Substitutions in a minibinder against a Haloarcula RiPP protein

The target was the CGCGG family rSAM-modified RiPP protein from Haloarcula.

Target sequence: MSHPHEDVPPVTTEVHDNSWSANLETPAHAEDPDVVVEQAIDAVEKTTVGNHVNLVSHADHGHPETYLFDALAEAFGDSISLEYVQQCGCGGHVTRVHREA

Starting binder: PEEMFRYMRRMMDEVPKGMKSAYQAMYAEGMEQMREIEREFRRTGNRRAYERKMEKLIRQLRQQFREYERQYMEEFRELRRRFGGKRFFQQ

Predicted structure:
Amino acid sequence: MSHPHEDVPPVTTEVHDNSWSANLETPAHAEDPDVVVEQAIDAVEKTTVGNHVNLVSHADHGHPETYLFDALAEAFGDSISLEYVQQCGCGGHVTRVHREA
Amino acid sequence: PEEMFRYMRRMMDEVPKGMKSAYQAMYAEGMEQMREIEREFRRTGNRRAYERKMEKLIRQLRQQFREYERQYMEEFRELRRRFGGKRFFQQ
Repeated sequence: MSHPHEDVPPVTTEVHDNSWSANLETPAHAEDPDVVVEQAIDAVEKTTVGNHVNLVSHADHGHPETYLFDALAEAFGDSISLEYVQQCGCGGHVTRVHREA
Repeated sequence: PEEMFRYMRRMMDEVPKGMKSAYQAMYAEGMEQMREIEREFRRTGNRRAYERKMEKLIRQLRQQFREYERQYMEEFRELRRRFGGKRFFQQ
């Protein structure tokens, strides 16, 4: 999907100076995994060093290790670390991204 | 602070299905941070730092909830456009 995502609200509009959780499980995210990756990157960029963000992704795209982890590693390299936390009872997968640098 | 988290736990049953996972993650993260602030206070006795960090935590939780509401409200606006302007989701 190469369509611009101007109709999808941003995951956040402010830098988070604390650890937080980003919702990547809306219907727009379910329809387009590129939106999930783009907004995951944006969420990490808006997380200050020393904090983490919990990325909550839709089950329809499979386990985030299959499509999300490589994109995050490519975008941020050694400045982040990743861990899979759990799949929630409602189906969402939780990936925790620590901002190391 | 415990009262806020007790309220949030009750709200978890009220939130739409499409945001329950994110809301649960926000709740769990907030609880972890609150307990860390309490542990630090027990170690140091620094009441000013405790109050500052608790106030910051509360502000951040409200910010996240507003961001979730914005995402959900935009999805309802899109659905309303597709179904001819039905208003059953407006308050």

All structures and changes in binding described here were computed, and none was checked by experiment.

The first candidate changed the binder from A to E at position 22, in helix 2, and E to L at position 75, in helix 4. The alanine had rested against target N23 and V56, the glutamate against target T26 and P27. This variant was predicted to lose a great deal of affinity relative to the starting design, which remained the baseline. It could not be placed reliably on the target. A charge beside hydrophobic V56 was a plausible cause, though the pair did not isolate it.

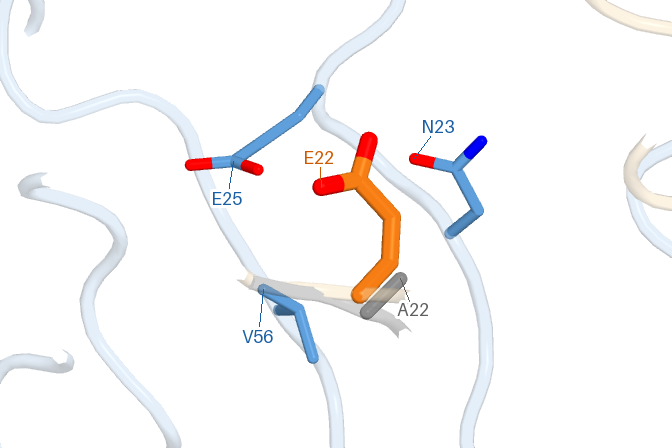
A to E at position 22, with the old side chain in gray, the new one in orange, and target N23, E25 and V56 in blue. Dashes in these pictures mark polar contacts in a single prediction; the text counts only contacts that most of the models share.

Next came A to R at position 49 and E to R at position 55, helix 3 sites with no consistent target contact. According to the model, these likely had no effect on binding. Neither arginine engaged the target, which probably explained the indifference.

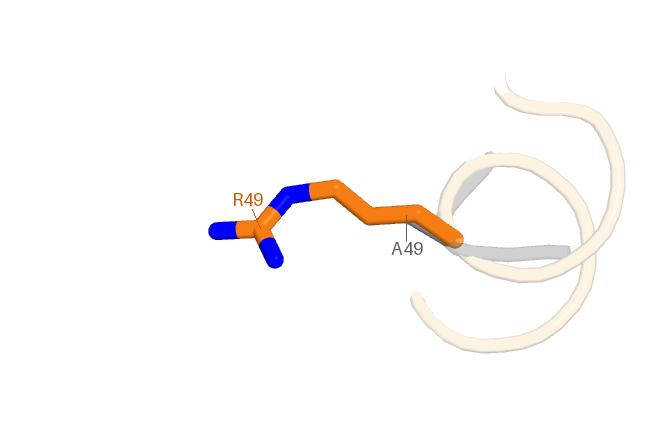
A to R at position 49, with no target residue near enough to draw.

A to V at position 22 was paired with E to H at position 29, also in helix 2. Binder E29 had touched target S19 and H52, hydrogen-bonded to H52 and N54, and formed a salt bridge with R96. Predicted affinity stood level with the baseline. Valine added target S21 to the alanine's contacts, while histidine held target S19 and H52 but gave up N54 and R96. Either both substitutions were tolerated or a gain offset a loss.

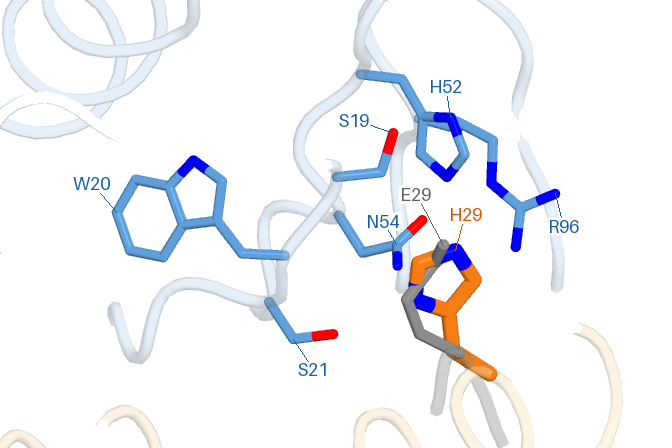
E to H at position 29, with target S19, H52, N54 and R96.

The next candidate combined E to Y at position 32, a helix 2 site without a regular partner, and Q to H at position 60 in helix 3, where glutamine had bonded to target H16 and leaned on N18. The binder ended up, by prediction, binding about as well as before. Histidine preserved those contacts and also reached target W20, so it seemed a fair polar stand-in. The tyrosine found no partner, and binder E29 lost its bridge to target R96.

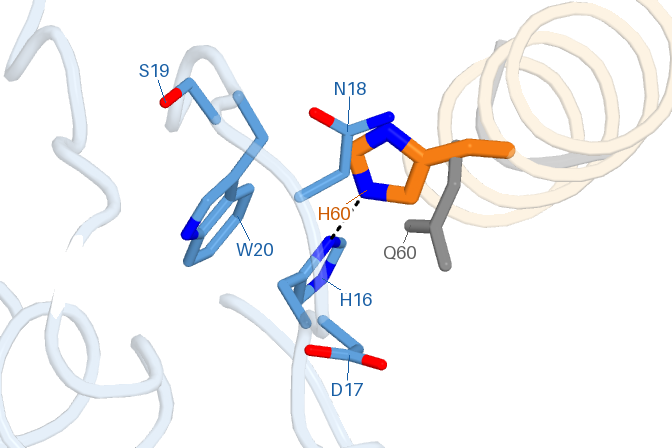
Q to H at position 60, with target H16, N18 and W20.

S to E at position 21, in helix 2, came with Q to L at position 71, in helix 3. The serine had hydrogen-bonded to target E25 and the G92 backbone and touched C88. The glutamine had bonded to both side chain and backbone of target N23 and touched T26. The variant suffered a large loss of predicted affinity. The glutamate kept the G92 bond but sat near the like charge of target E25, the leucine touched only target P9, and binder Q64 and Y68 lost their bonds to the target S21 backbone. Repulsion and missing hydrogen bonds could both have contributed.

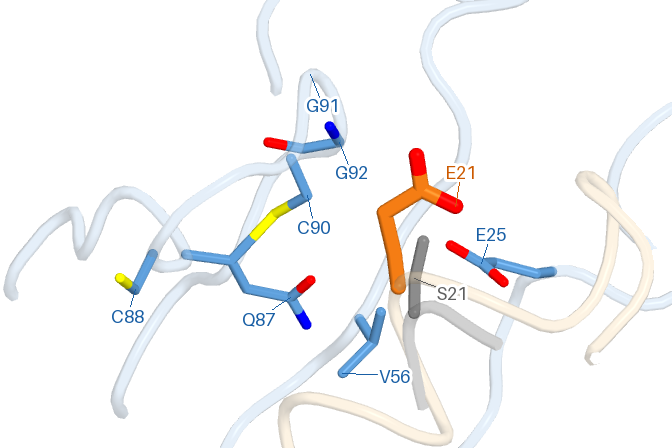
S to E at position 21, with target E25, C88, C90 and G92.

Another candidate carried M to L at position 26, in helix 2, and E to H at position 67, in helix 3. The methionine had only grazed target S21, whereas the glutamate had hydrogen-bonded to target T12 and H16. The model indicated that the pair likely diminished binding greatly. No trustworthy bound arrangement emerged, so suspicion fell on position 67 only because it had more to lose.

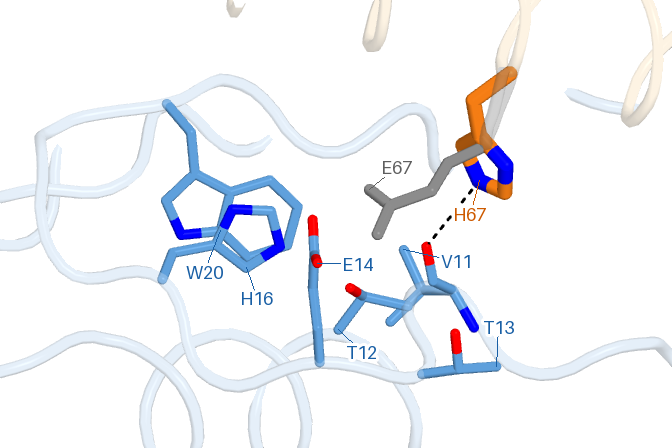
E to H at position 67, with target T12, E14 and H16.

Q to H at position 33 was tried with Q to H at position 64. Binder Q33, in helix 2, had bonded to target N18 and the S19 backbone. Binder Q64, in helix 3, had lain against target W20 and bonded to the target S21 backbone. Computed affinity fell below the baseline. The histidine at 64 retained both interactions, but the one at 33 disengaged, and binder E75 left target P27. The bonds lost at 33 looked the likelier cause, perhaps because a ring could not reproduce the amide's geometry.

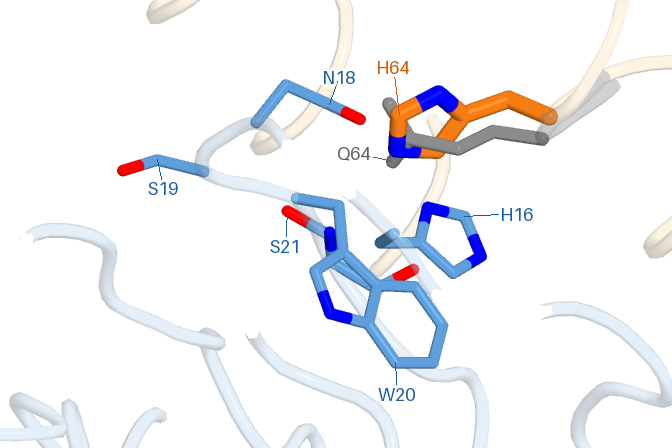
Q to H at position 64, with target W20 and S21.

A to V at position 22, beside target N23 and V56, returned with E to R at position 67, the partner of target T12 and H16. The binder came out binding worse in the prediction. Valine packed as it had earlier. Arginine formed a salt bridge with target E14 but dropped the glutamate's hydrogen bonds, and binder Q71 loosened its hold on target N23 and T26. The new bridge apparently did not repay those losses.

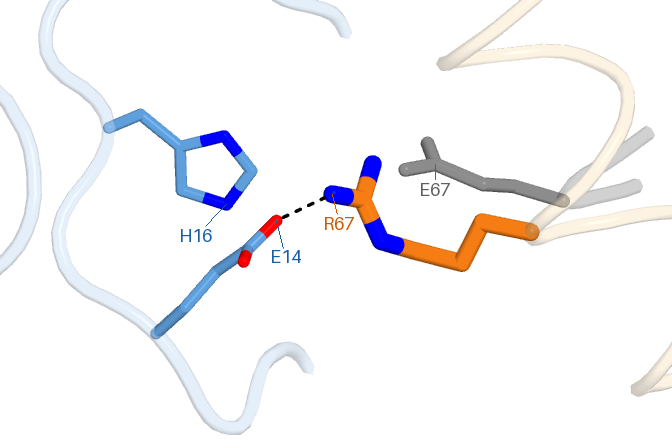
E to R at position 67, with the old binder laid onto the new pose beside target E14 and H16.

A to E at position 22 was then joined by E to F at position 29, replacing the alanine against target N23 and V56 and the glutamate bonded to target H52, N54 and R96. This variant was predicted to lose affinity heavily. There was no reliable complex to inspect, but phenylalanine could not have made those polar bonds, and the charge at 22 was again suspect.

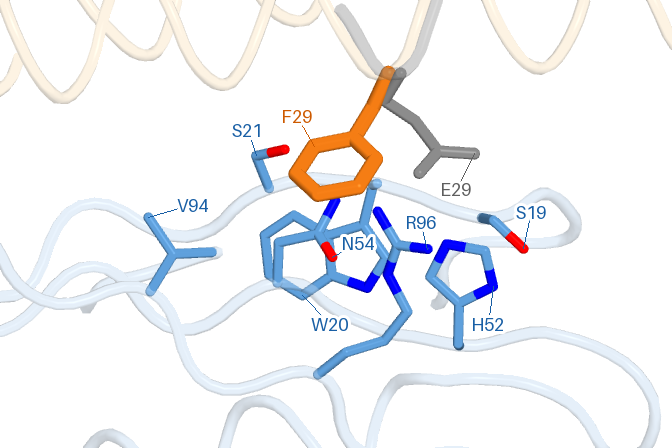
E to F at position 29, with the variant laid onto the earlier design's pose near target H52, N54 and R96.

The same A to E at position 22 was also combined with Q to G at position 60, whose glutamine had contacted target H16 and N18. By the model's account, this likely diminished binding. Here the glutamate did fit against target N23 and V56, so it was not strictly excluded, although shielding its charge from water may have been costly. Glycine scarcely reached target N18, and binder Y68 lost its bond to the target S21 backbone.

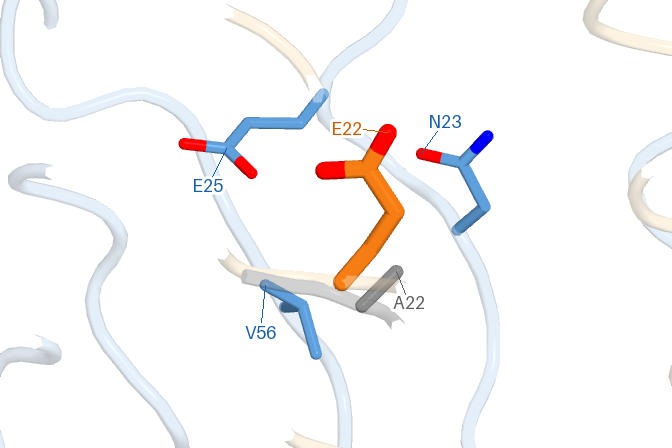
A to E at position 22, with target N23, E25 and V56.

E to R at position 32, which had no lasting contact, accompanied E to L at position 75, which had lain on target T26 and P27. Expected affinity stayed level with the baseline. Leucine kept only P27, arginine approached the like charge of target R96, and binder E29 lost its bridge to that residue. Those interactions seemed dispensable, and the tolerance of leucine pointed to position 22 as the first candidate's problem.

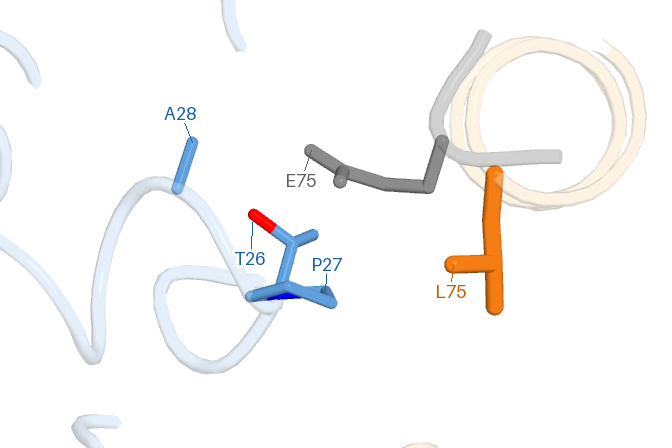
E to L at position 75, with target T26, P27 and A28.

A to W at position 22 and E to R at position 29 revisited the sites facing target N23 and V56 and target H52, N54 and R96, respectively. The modelled binder ended up binding worse. Tryptophan added packing on target S21 and A22 and a bond to the target S21 backbone, but arginine merely touched target H52. Binder Q71 also lost target T26 and the N23 backbone. The bulky ring may have shifted the interface, or arginine may have been ill suited near target R96.

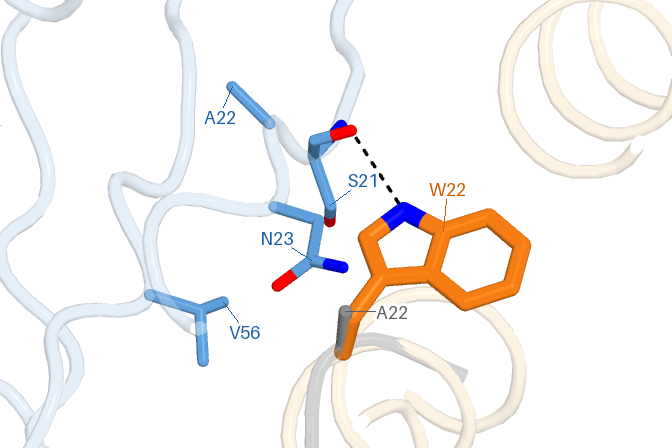
A to W at position 22, with target S21, A22, N23 and V56.

M to S at position 26, at the fringe of target S21, went with Q to Y at position 64, which had engaged target W20 and the S21 backbone. The variant lost predicted affinity. Serine remained marginal, and tyrosine made neither of the glutamine's interactions. Among other shifts, binder Y68 also let go of the target S21 backbone. A poorer fit along this target strand was a reasonable explanation.

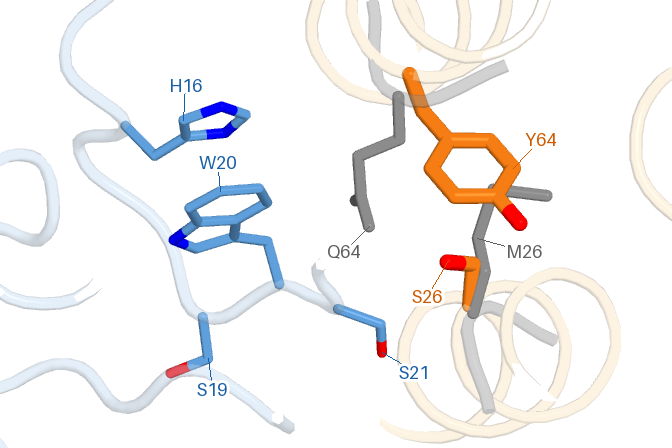
Q to Y at position 64 and M to S at position 26, with target W20 and S21.

G to D at position 18, in helix 2, was paired with Q to S at position 60. The glycine had brushed target N23 and E25, and the glutamine had bonded to target H16 and touched N18. In the model the pair likely enhanced binding, and it became the baseline. Aspartate only skimmed target E25, while serine hydrogen-bonded to target N18. Binder Q63 gained a bond to the target V15 backbone, binder R66 a salt bridge with target E14, and binder Y72 a bond to target N23, though binder Y68 lost its backbone bond. The shorter serine may have let helix 3 settle better, but the credit could not be divided.

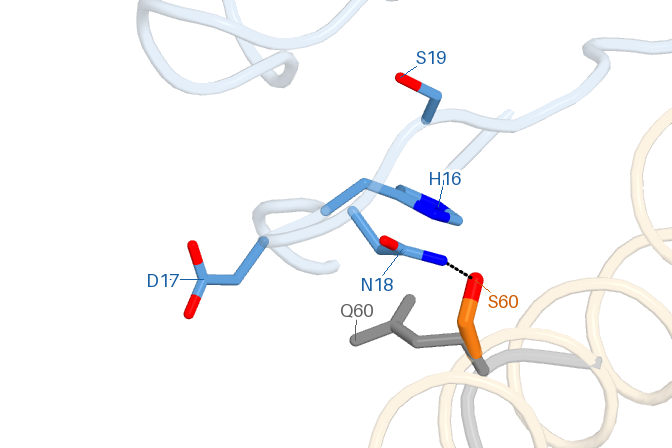
Q to S at position 60, with target H16, D17, N18 and S19.

Onto that background went M to L at position 19, in helix 2, and M to P at position 73, in helix 4. Neither methionine had made persistent target contact. Predicted affinity rose above the baseline, and both substitutions were carried forward. Leucine settled against target N23, and proline stayed off the interface. Binder Y68 regained the target S21 backbone, while binder S21, A25 and E29 lost contacts with target E25, S21 and S19, respectively. The new packing may have helped, as may a proline-induced adjustment of the backbone.

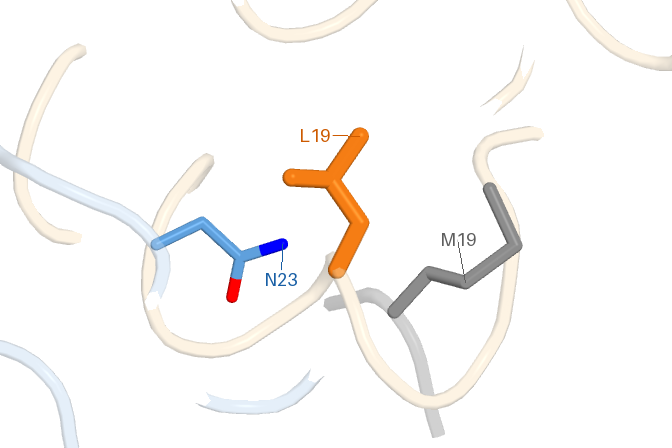
M to L at position 19, with target N23.

K to I at position 56 and Q to R at position 64 both lay in helix 3. The lysine had rested on target D17 and bonded to its backbone, and the glutamine had held target W20 and the S21 backbone. The binder was predicted to end up binding far worse. Isoleucine touched target N18 instead, and arginine kept only W20. Neither bonded to the target backbone, which probably mattered more than the packing that survived.

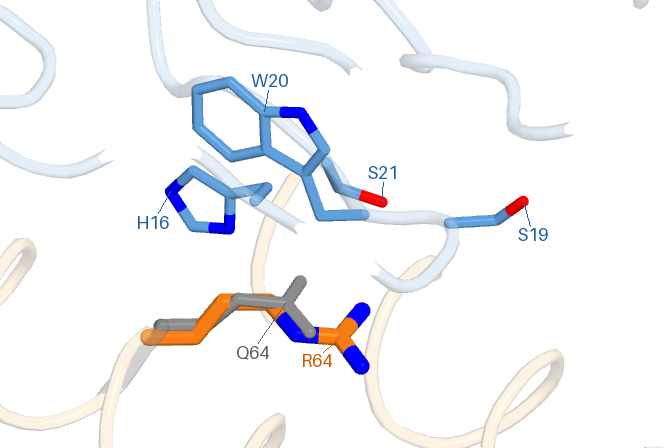
Q to R at position 64, with target H16, W20 and S21.

S to T at position 60 came with R to T at position 70, also in helix 3. The serine had bonded to target N18, and the arginine had hardly reached target T13. This variant kept its predicted affinity and was not adopted. Binder T60 touched target N18 without the hydrogen bond, binder T70 grazed target P9, and binder Q63 lost a bond to target H16. The serine's own bond therefore seemed inessential.

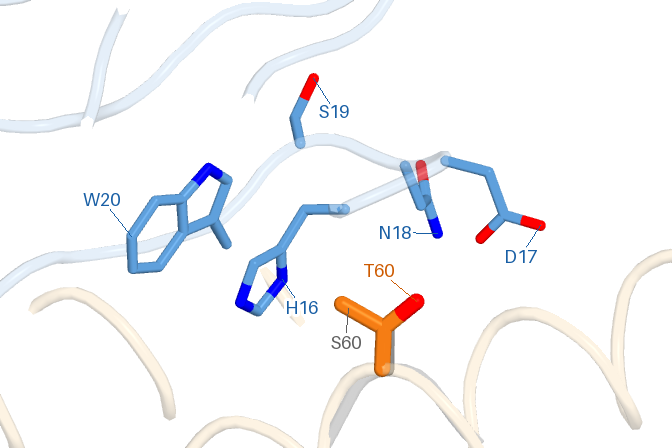
S to T at position 60, with target H16, N18 and W20.

R to E at position 48 and A to E at position 49 altered helix 3 residues that had no stable target partner. The model suggested that they likely left binding unchanged, and the baseline stood. Both glutamates stayed clear of the target, presumably too distant for their charge to matter.

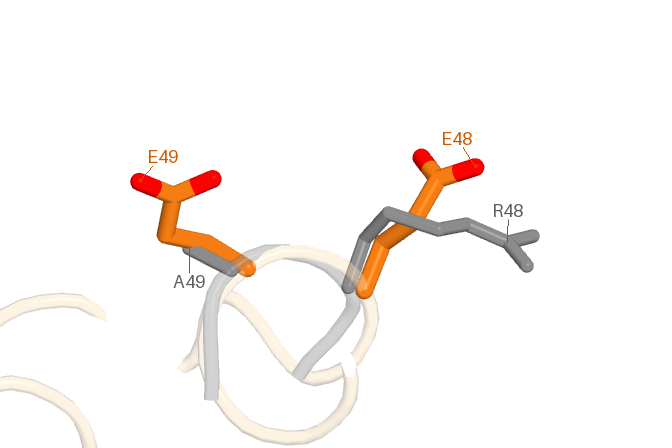
R to E at position 48 and A to E at position 49, with no target residue near enough to draw.

The best design overall carried G to D at position 18, M to L at position 19, Q to S at position 60 and M to P at position 73. It was predicted to bind far better than the start, with a confidently modelled interface.

Final binder: PEEMFRYMRRMMDEVPKDLKSAYQAMYAEGMEQMREIEREFRRTGNRRAYERKMEKLIRSLRQQFREYERQYPEEFRELRRRFGGKRFFQQ

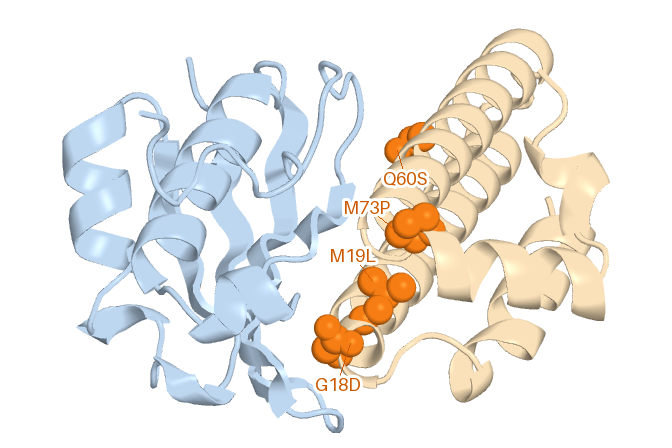
The final complex, with the target in pale blue, the binder in pale orange and the side chains that differ from the start as orange spheres.

Taken together, the predictions favored a largely polar face on binder helices 2 and 3, with hydrogen bonds to the target backbone. In helix 3, that meant K56 for target D17, Q63 for target E14 to H16, Q64 and Y68 for target S21, and Q71 for target N23, along with acidic E67 for target T12 and H16. In helix 2, they favored a small polar residue at 21 near target C88 and G92, a small nonpolar one at 22 against target V56, a hydrogen-bonding one at 29 for target H52, and glutamine at 33 for target N18. The best-ranked variants also had serine or threonine at 60, leucine at 19 against target N23, aspartate at 18 and proline at 73, though none of these was tested alone.

With the same caution about paired substitutions, the predictions argued against glutamate at binder position 21 or 22, tryptophan at 22, phenylalanine or arginine at 29, and replacing the hydrogen-bonding residues at 33, 56, 64, 67 and 71. Changing charge away from the interface, at 48, 49 or 55, brought no predicted benefit.